Q: The target is cyclic pyranopterin monophosphate synthase, with this sequence: MLSHIDENGMPGMVDVGGKNVTTRSATAVSSVILPAEVMEALSDGEIHTAKGPVIQTAIIAGTMGAKQTSSLIPLCHPIPINGIDFSVKFTEPDRLEIFCTVSARHVTGVEMEALTGASVAALTVYDMCKAVSKGIVIAETRLVEKHGGKSDYVAP

The starting binder is a nanobody: QVQLVESGGGMVQPGGSLRLSCAASGFTVSDSEMSWVRRAPGKGPEWVSTIKPDGGSTSYADSVKGRFTISRDNAKNTLYLQMNSLKPEDTALYYCARWEREGKGIENLHWGQGTQVTVSS

Predicted complex (target, then binder):
């Protein structure tokens, strides 16, 4: 069903007529280059600072960021998110990879929520570690895969 | 299905106490690293405290050390945060969070909807 006019005679924001509500998922990654002095502080998968554990705090911030995507990205509609999961990998010699997977049951995909979550987590790592080194680089943020829409995507 | 339901928030005067509860289902609290996280009005999220599965070792943010105590009740599958000597700056929405590790360097986070704590005179 197309909705062009609301009860006040105004056009609807998005026409989703003809689209199916499905289970949608997307995974994004943000890659952060950590200088040696930051890597030296790594112990058992975590970096501890006076402000708390870096990886846990980044995941917390990223989770809230993903939920707030529609407030930051003007053309994104609010989506009731079913799940937000993070996966974090340290790859030699200096790479931190933060994966954010978002799932929802909706007519639109969740790739922007996944990208936002990964991005905010990476920014949080930067912020918490910047007192140790200014040489931190957020190298890339990209979509890894998405599922449940008209077509799937898996990055090469 | 993992669910976390926080409760026990409310209004309290400075110097007061509250105990927050987090009822968990879909996993065993004692097998998971569990945290409390808070978000004050107009601020980003702040880590508060963590309890580990490995004998229950605990850690706290400097801002709450000596005033807050994280604990769990395995029979009730429930996480707690005892908050004493509350200050206006403790006003926040408090979340219970579960960390799940699968393999080396992988962390998954599940959390609830939060419970509001308001400290004002």
């Amino acid at each position: 069903m197309l909705s062009h006019i609301d009860e006040n005679g105004m056009p609807g924001m998005v026409d989703v007529g003809g689209k199916n509500v499905t289970t949608r998922s997307a995974t994004a990654v943000s890659s952060v280059i950590l200088p040696a002095e930051v890597m030296e502080a790594l112990s058992d998968g975590e970096i501890h600072t006076a402000k708390g554990p870096v990886i846990q705090t980044a995941i917390i911030a990223g989770t809230m960021g993903a939920k707030q995507t529609s407030s930051l990205i003007p053309l994104c509609h609010p989506i009731p998110i079913n799940g937000i999961d993070f996966s974090v990998k340290f790859t030699e010699p200096d790479r931190l990879e933060i994966f954010c997977t978002v799932s929802a049951r909706h007519v639109t995909g969740v790739e922007m929520e996944a990208l936002t979550g990964a991005s905010v987590a990476a920014l949080t790592v930067y912020d918490m570690c910047k007192a140790v080194s200014k040489g931190i680089v957020i190298a890339e943020t990209r979509l890894v895969e998405k599922h449940g829409g008209k077509s799937d995507y898996v990055a090469p | 299905q993992v669910q976390l339901v926080e409760s026990g928030g409310g209004m309290v005067q400075p110097g007061g106490s509250l105990r927050l509860s987090c009822a968990a289902s879909g996993f065993t609290v004692s097998d998971s690293e569990m945290s409390w996280v808070r978000r004050a009005p107009g601020k980003g999220p702040e880590w508060v405290s963590t309890i580990k599965p490995d004998g229950g070792s605990t850690s706290y943010a400097d801002s709450v050390k000596g005033r807050f105590t994280i604990s769990r009740d395995n029979a009730k599958n429930t996480l707690y945060l005892q908050m004493n000597s509350l200050k206006p700056e403790d006003t926040a929405l408090y979340y219970c969070a579960r960390w799940e590790r699968e393999g080396k360097g992988i962390e998954n986070l599940h959390w609830g909807q939060g419970t509001q704590v308001t400290v004002s005179s």

How does it sit on the target?

A: The structures and outcomes here all come from prediction, and none from binding measurements. Numbering is sequential along each chain, with no antibody scheme.

Nanobody framework residues Val37, Arg39, Pro45, Tyr95 and Trp111 cover a largely nonpolar helical face around target Ile60 and Met64, while Trp47 lies against target Gly52 and Pro53. From CDR3, Trp99 and Leu109 meet target Ile59 and Ile60, and Gly105 makes a backbone hydrogen bond with target Val88 in a strand. In CDR1, Glu33 hydrogen-bonds to target Gln56.

Q: What does mutating the nanobody's Ser35 to Ile do?

A: Predicted affinity falls sharply. This CDR1 serine only grazes target Gln56, and with isoleucine no reliable pose emerges. There may be too little room for a larger side chain.

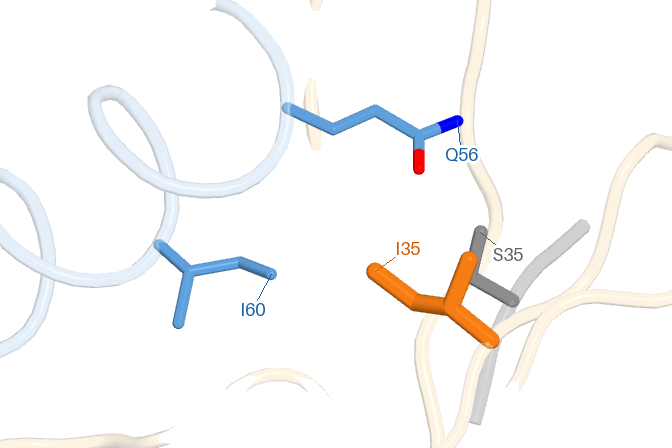
Ser35 to Ile, with the old side chain in gray, the new one in orange, and target Gln56 and Ile60 in blue. The close-ups each come from a single predicted structure, whose polar contacts are dashed; the text goes by what most predictions agree on, which may be fewer bonds.

Q: And Trp99 to Tyr, in CDR3?

A: It lowers predicted affinity. Tryptophan spans target Gln56, Ile59 and Ile60, whereas tyrosine keeps only Gln56. New contacts form, including hydrogen bonds from binder Ser35 to target Gln56 and from binder Arg101 to the target's Asp44 backbone, but binder Gly105 loses its strand bond. The smaller ring probably covers the helix less well.

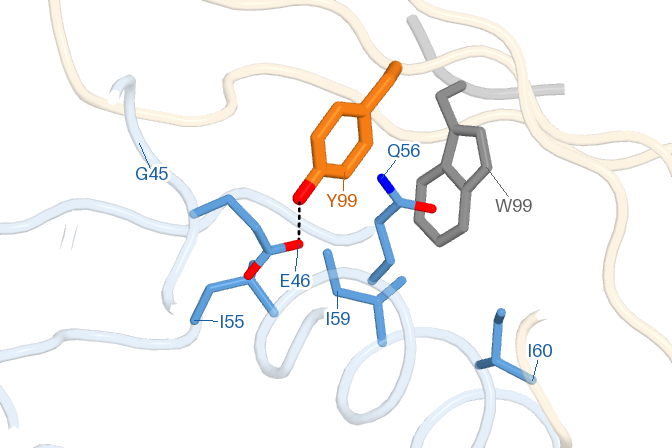
Trp99 to Tyr, with target residues including Gln56, Ile59 and Ile60.

Q: What about Trp99 to His?

A: The fall in predicted affinity is large, and the variant cannot be placed with confidence. A smaller, more polar ring is presumably a poor partner for the target's two isoleucines.

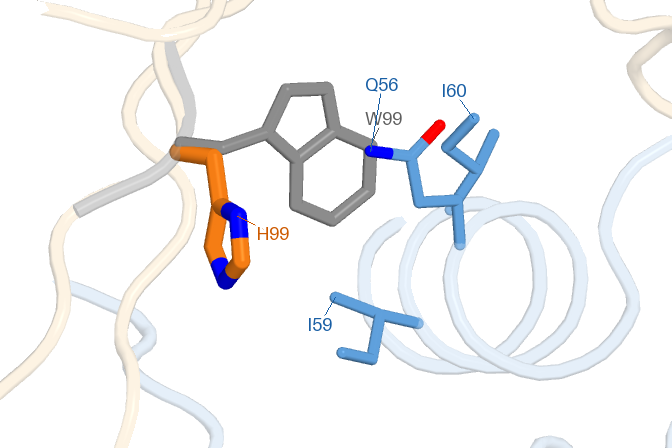
Trp99 to His, laid onto the earlier design's pose, with target Gln56, Ile59 and Ile60.

Q: How does Trp99 to Leu fare?

A: Predicted affinity falls, and the pose is uncertain. Leucine is nonpolar too, which suggests that the size and flat shape of tryptophan also matter.

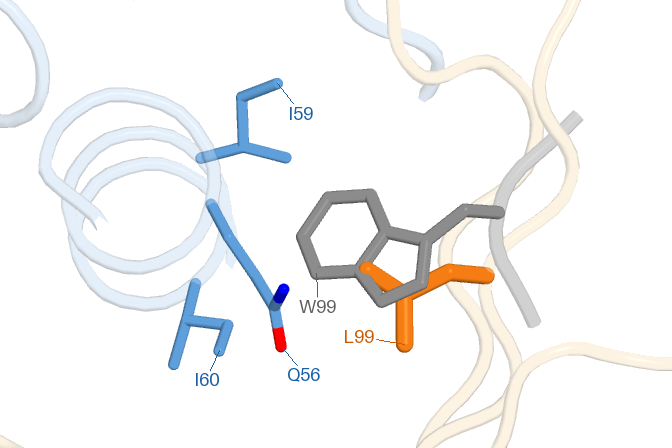
Trp99 to Leu, with target Gln56, Ile59 and Ile60.

Q: Suppose CDR3 takes Asn108 to Ile, Leu109 to Asn and His110 to Lys together?

A: Together they reduce predicted affinity. Position 108 trades target Asp85 for Ile59. Position 109 gives up target Ile59, Ile60 and Thr63 and merely brushes Asp85, while 110 has no lasting contact either way. Binder Arg101 gains a bond to the target's Asp44 backbone, and binder Ile106 reaches target Ile55. Losing leucine from the helical face is a plausible cost, though no mutation is isolated.

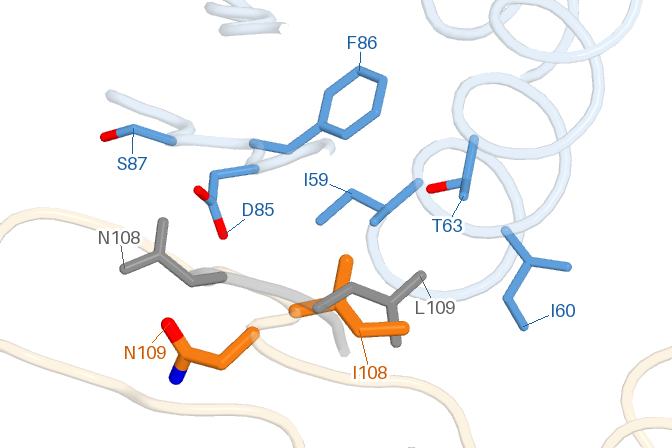
Asn108 to Ile and Leu109 to Asn, with target residues including Ile59, Ile60, Thr63 and Asp85.

Q: What happens with Glu33 to His, in CDR1?

A: Predicted affinity drops steeply. Glutamate hydrogen-bonds to target Gln56, and the histidine variant has no dependable pose. Histidine may lack the reach or geometry to accept that bond.

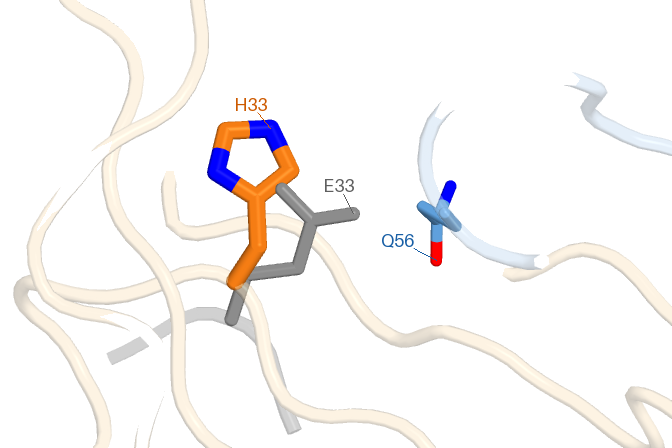
Glu33 to His, with target Gln56.

Q: And Ile106 to Thr, in CDR3?

A: Predicted affinity is essentially unchanged. Isoleucine rests against target Ser87 and threonine only skims it, so that contact seems to matter little. The starting design remains the current lead.

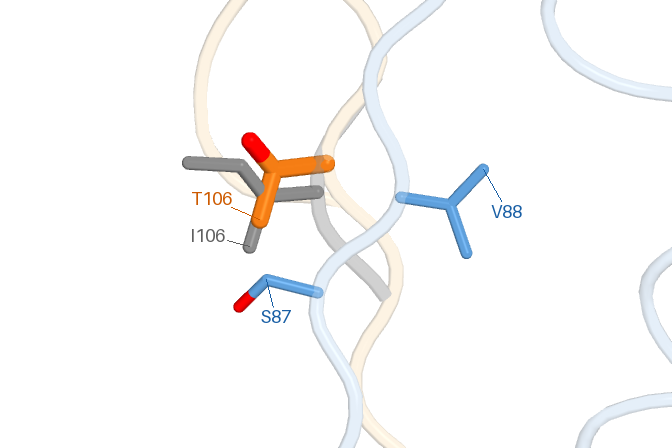
Ile106 to Thr, with target Ser87 and Val88.

Q: What comes of Ser35 to His, in CDR1?

A: A large loss of predicted affinity. Serine's light touch on target Gln56 gives way to an unsettled pose. As with isoleucine, crowding is a likely cause.

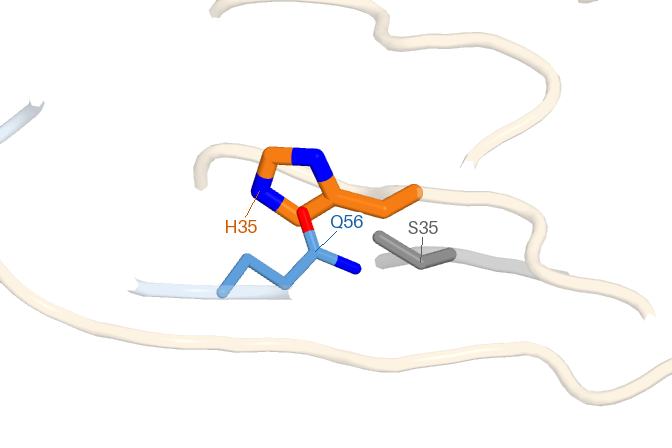
Ser35 to His, with target Gln56.

Q: How about the binder's Trp99 to Val?

A: Predicted affinity declines. Valine touches target Gln56 but misses Ile59 and Ile60. Binder Ser35 gains a bond to Gln56, and binder Ile106 meets target Ile55 and Gln56, but the bonds from binder Glu33 and Gly105 vanish. Valine seems too short to cover the helix.

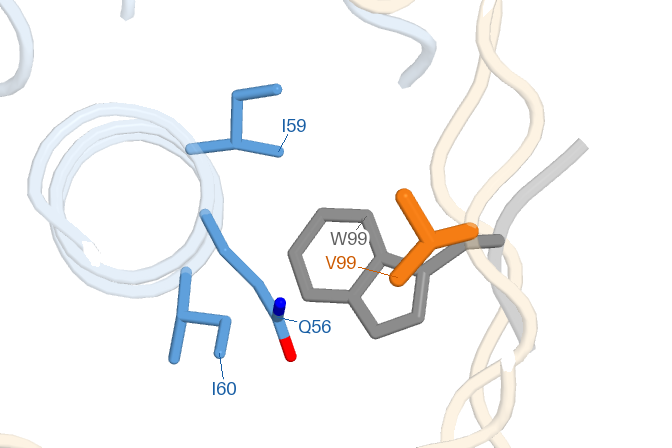
Trp99 to Val, with target Gln56, Ile59 and Ile60.

Q: What does Arg101 to Phe do in CDR3?

A: It brings predicted affinity down. Neither side chain touches the target consistently, so the contacts do not explain this.

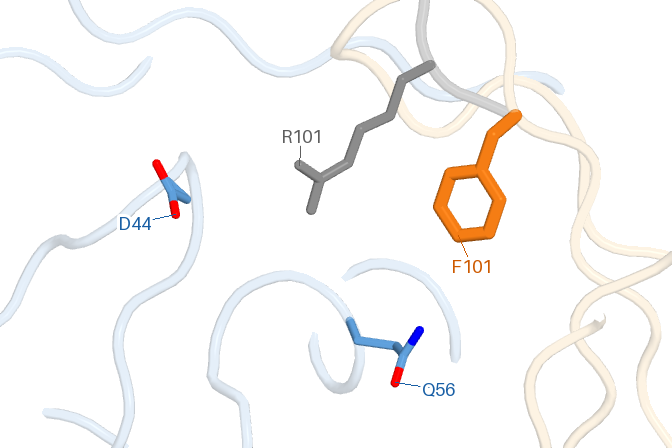
Arg101 to Phe, with target Asp44 and Gln56.

Q: And a variant combining Glu33 to Tyr, Trp99 to Leu and Arg101 to Asn?

A: Predicted affinity falls far below that of the current lead, with no trustworthy pose. The variant replaces both a hydrogen-bond partner of target Gln56 and the ring covering target Ile59 and Ile60. Leucine at 99 is unfavorable alone, but the shares of the other mutations cannot be separated.

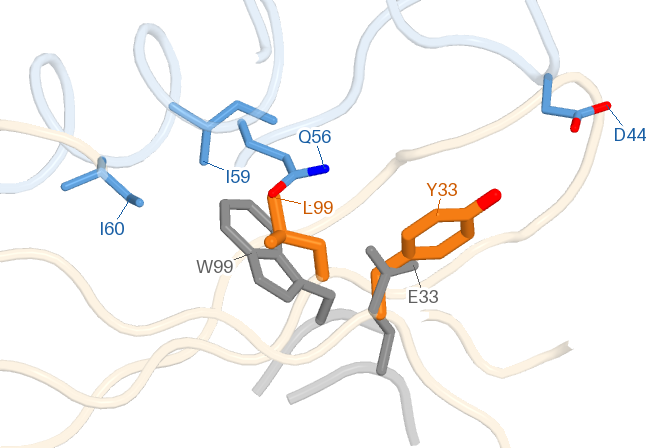
Glu33 to Tyr and Trp99 to Leu, with target Asp44, Gln56, Ile59 and Ile60.

Q: What about the binder's Trp99 to Asn?

A: Predicted affinity plunges, and no clear binding mode appears. A small polar amide probably cannot stand in for tryptophan's broad contact with the target's isoleucines.

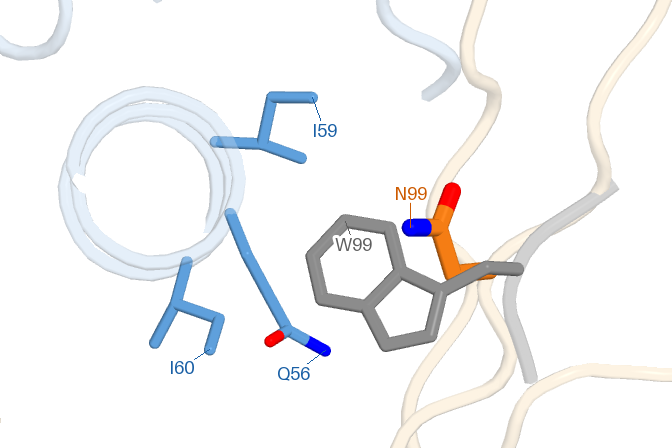
Trp99 to Asn, with target Gln56, Ile59 and Ile60.

Q: How does Glu107 to Ile fare, in CDR3?

A: Predicted affinity rises. Glutamate only brushes target Gln56, Ile59 and Phe86, while isoleucine settles against Ile59 and forms a backbone-to-backbone hydrogen bond with Phe86. A nonpolar side chain likely suits Ile59 better and may hold the loop against the strand. This variant becomes the current lead.

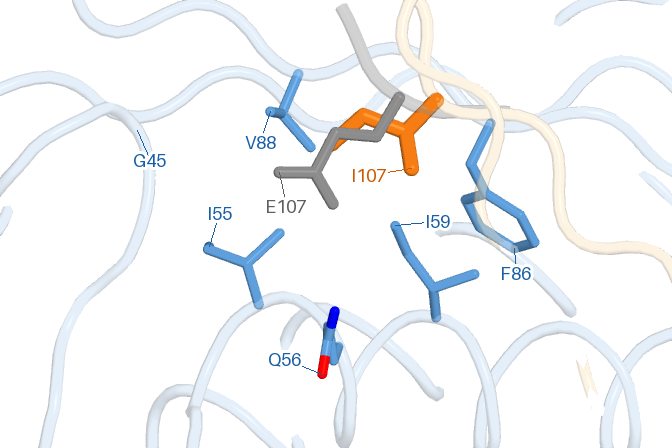
Glu107 to Ile, with target residues including Gln56, Ile59 and Phe86.

Q: What if its CDR3 also takes Arg101 to His, Ile106 to Thr and Asn108 to Arg?

A: That raises predicted affinity. Arg108 forms a salt bridge with target Asp85, which asparagine only grazed. Thr106 also leans on Asp85, replacing faint contacts with target Phe86 and Ser87, and His101 loses arginine's slight touch on target Gly45 and Gln56. Elsewhere, binder Asp62 meets target Ala50, while binder Gly105 loses its bond to target Val88 and binder Leu109 leaves target Ile59.

The charge pairing is a plausible source of the gain, but no variant isolates it. All three mutations join Ile107 in the current lead.

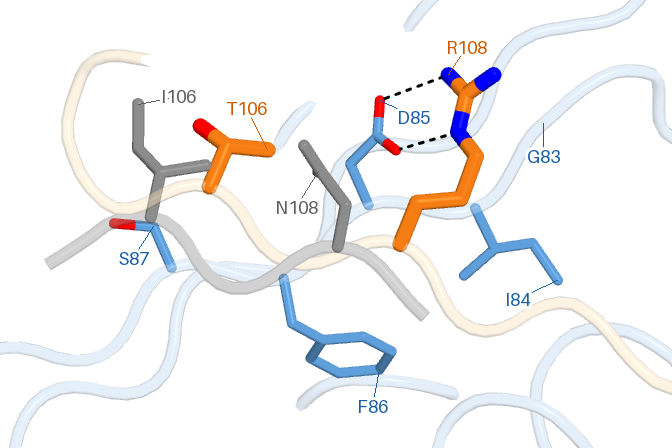
Ile106 to Thr and Asn108 to Arg, with target residues Gly83 through Ser87.

Q: And Glu102 to Arg, in CDR3?

A: Predicted affinity goes up, and the mutation is kept. Glutamate has no stable target contact, whereas arginine forms a salt bridge with target Asp85. Binder Asp62 lets go of target Ala50. Replacing a negative charge with a positive one within reach of an aspartate probably accounts for the gain.

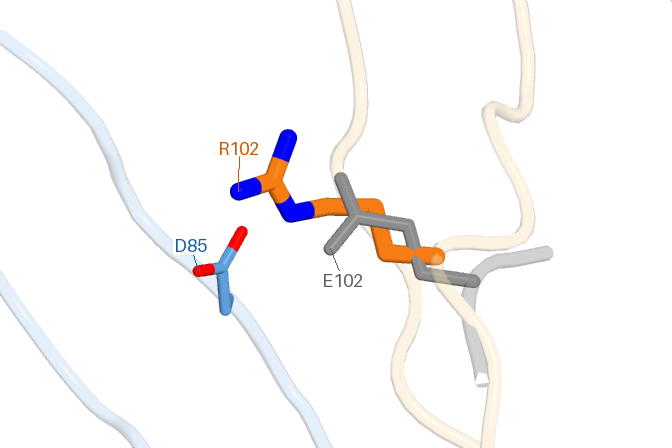
Glu102 to Arg, with target Asp85.

Q: Which design is best overall?

A: The one carrying Arg101 to His, Glu102 to Arg, Ile106 to Thr, Glu107 to Ile and Asn108 to Arg. Its predicted affinity is far above the starting design's, and its interface is modelled with confidence. Its sequence is: QVQLVESGGGMVQPGGSLRLSCAASGFTVSDSEMSWVRRAPGKGPEWVSTIKPDGGSTSYADSVKGRFTISRDNAKNTLYLQMNSLKPEDTALYYCARWEHRGKGTIRLHWGQGTQVTVSS

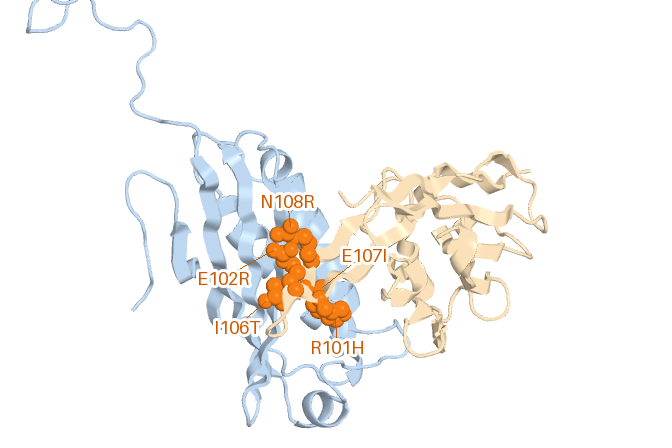
The whole final complex, with the target in pale blue, the binder in pale orange, and side chains that differ from the start as orange spheres.

Q: What does this target want from a binder?

A: The predictions favor broad nonpolar cover over target Ile59, Ile60 and Met64, supplied by binder Trp99, Leu109 and framework residues such as Val37, Pro45, Trp47 and Trp111. Target Gln56 takes hydrogen-bond partners, here binder Glu33 and Thr50. Within CDR3, they favor a nonpolar isoleucine at 107, touching target Ile59 with its backbone paired to target Phe86, and positive charge toward target Asp85, from arginines at 102 and 108.

They disfavor shrinking the binder's Trp99, adding bulk at Ser35, and placing histidine at 33 or phenylalanine at 101. A polar replacement for Leu109 also looks risky, though that evidence comes only from a combined variant.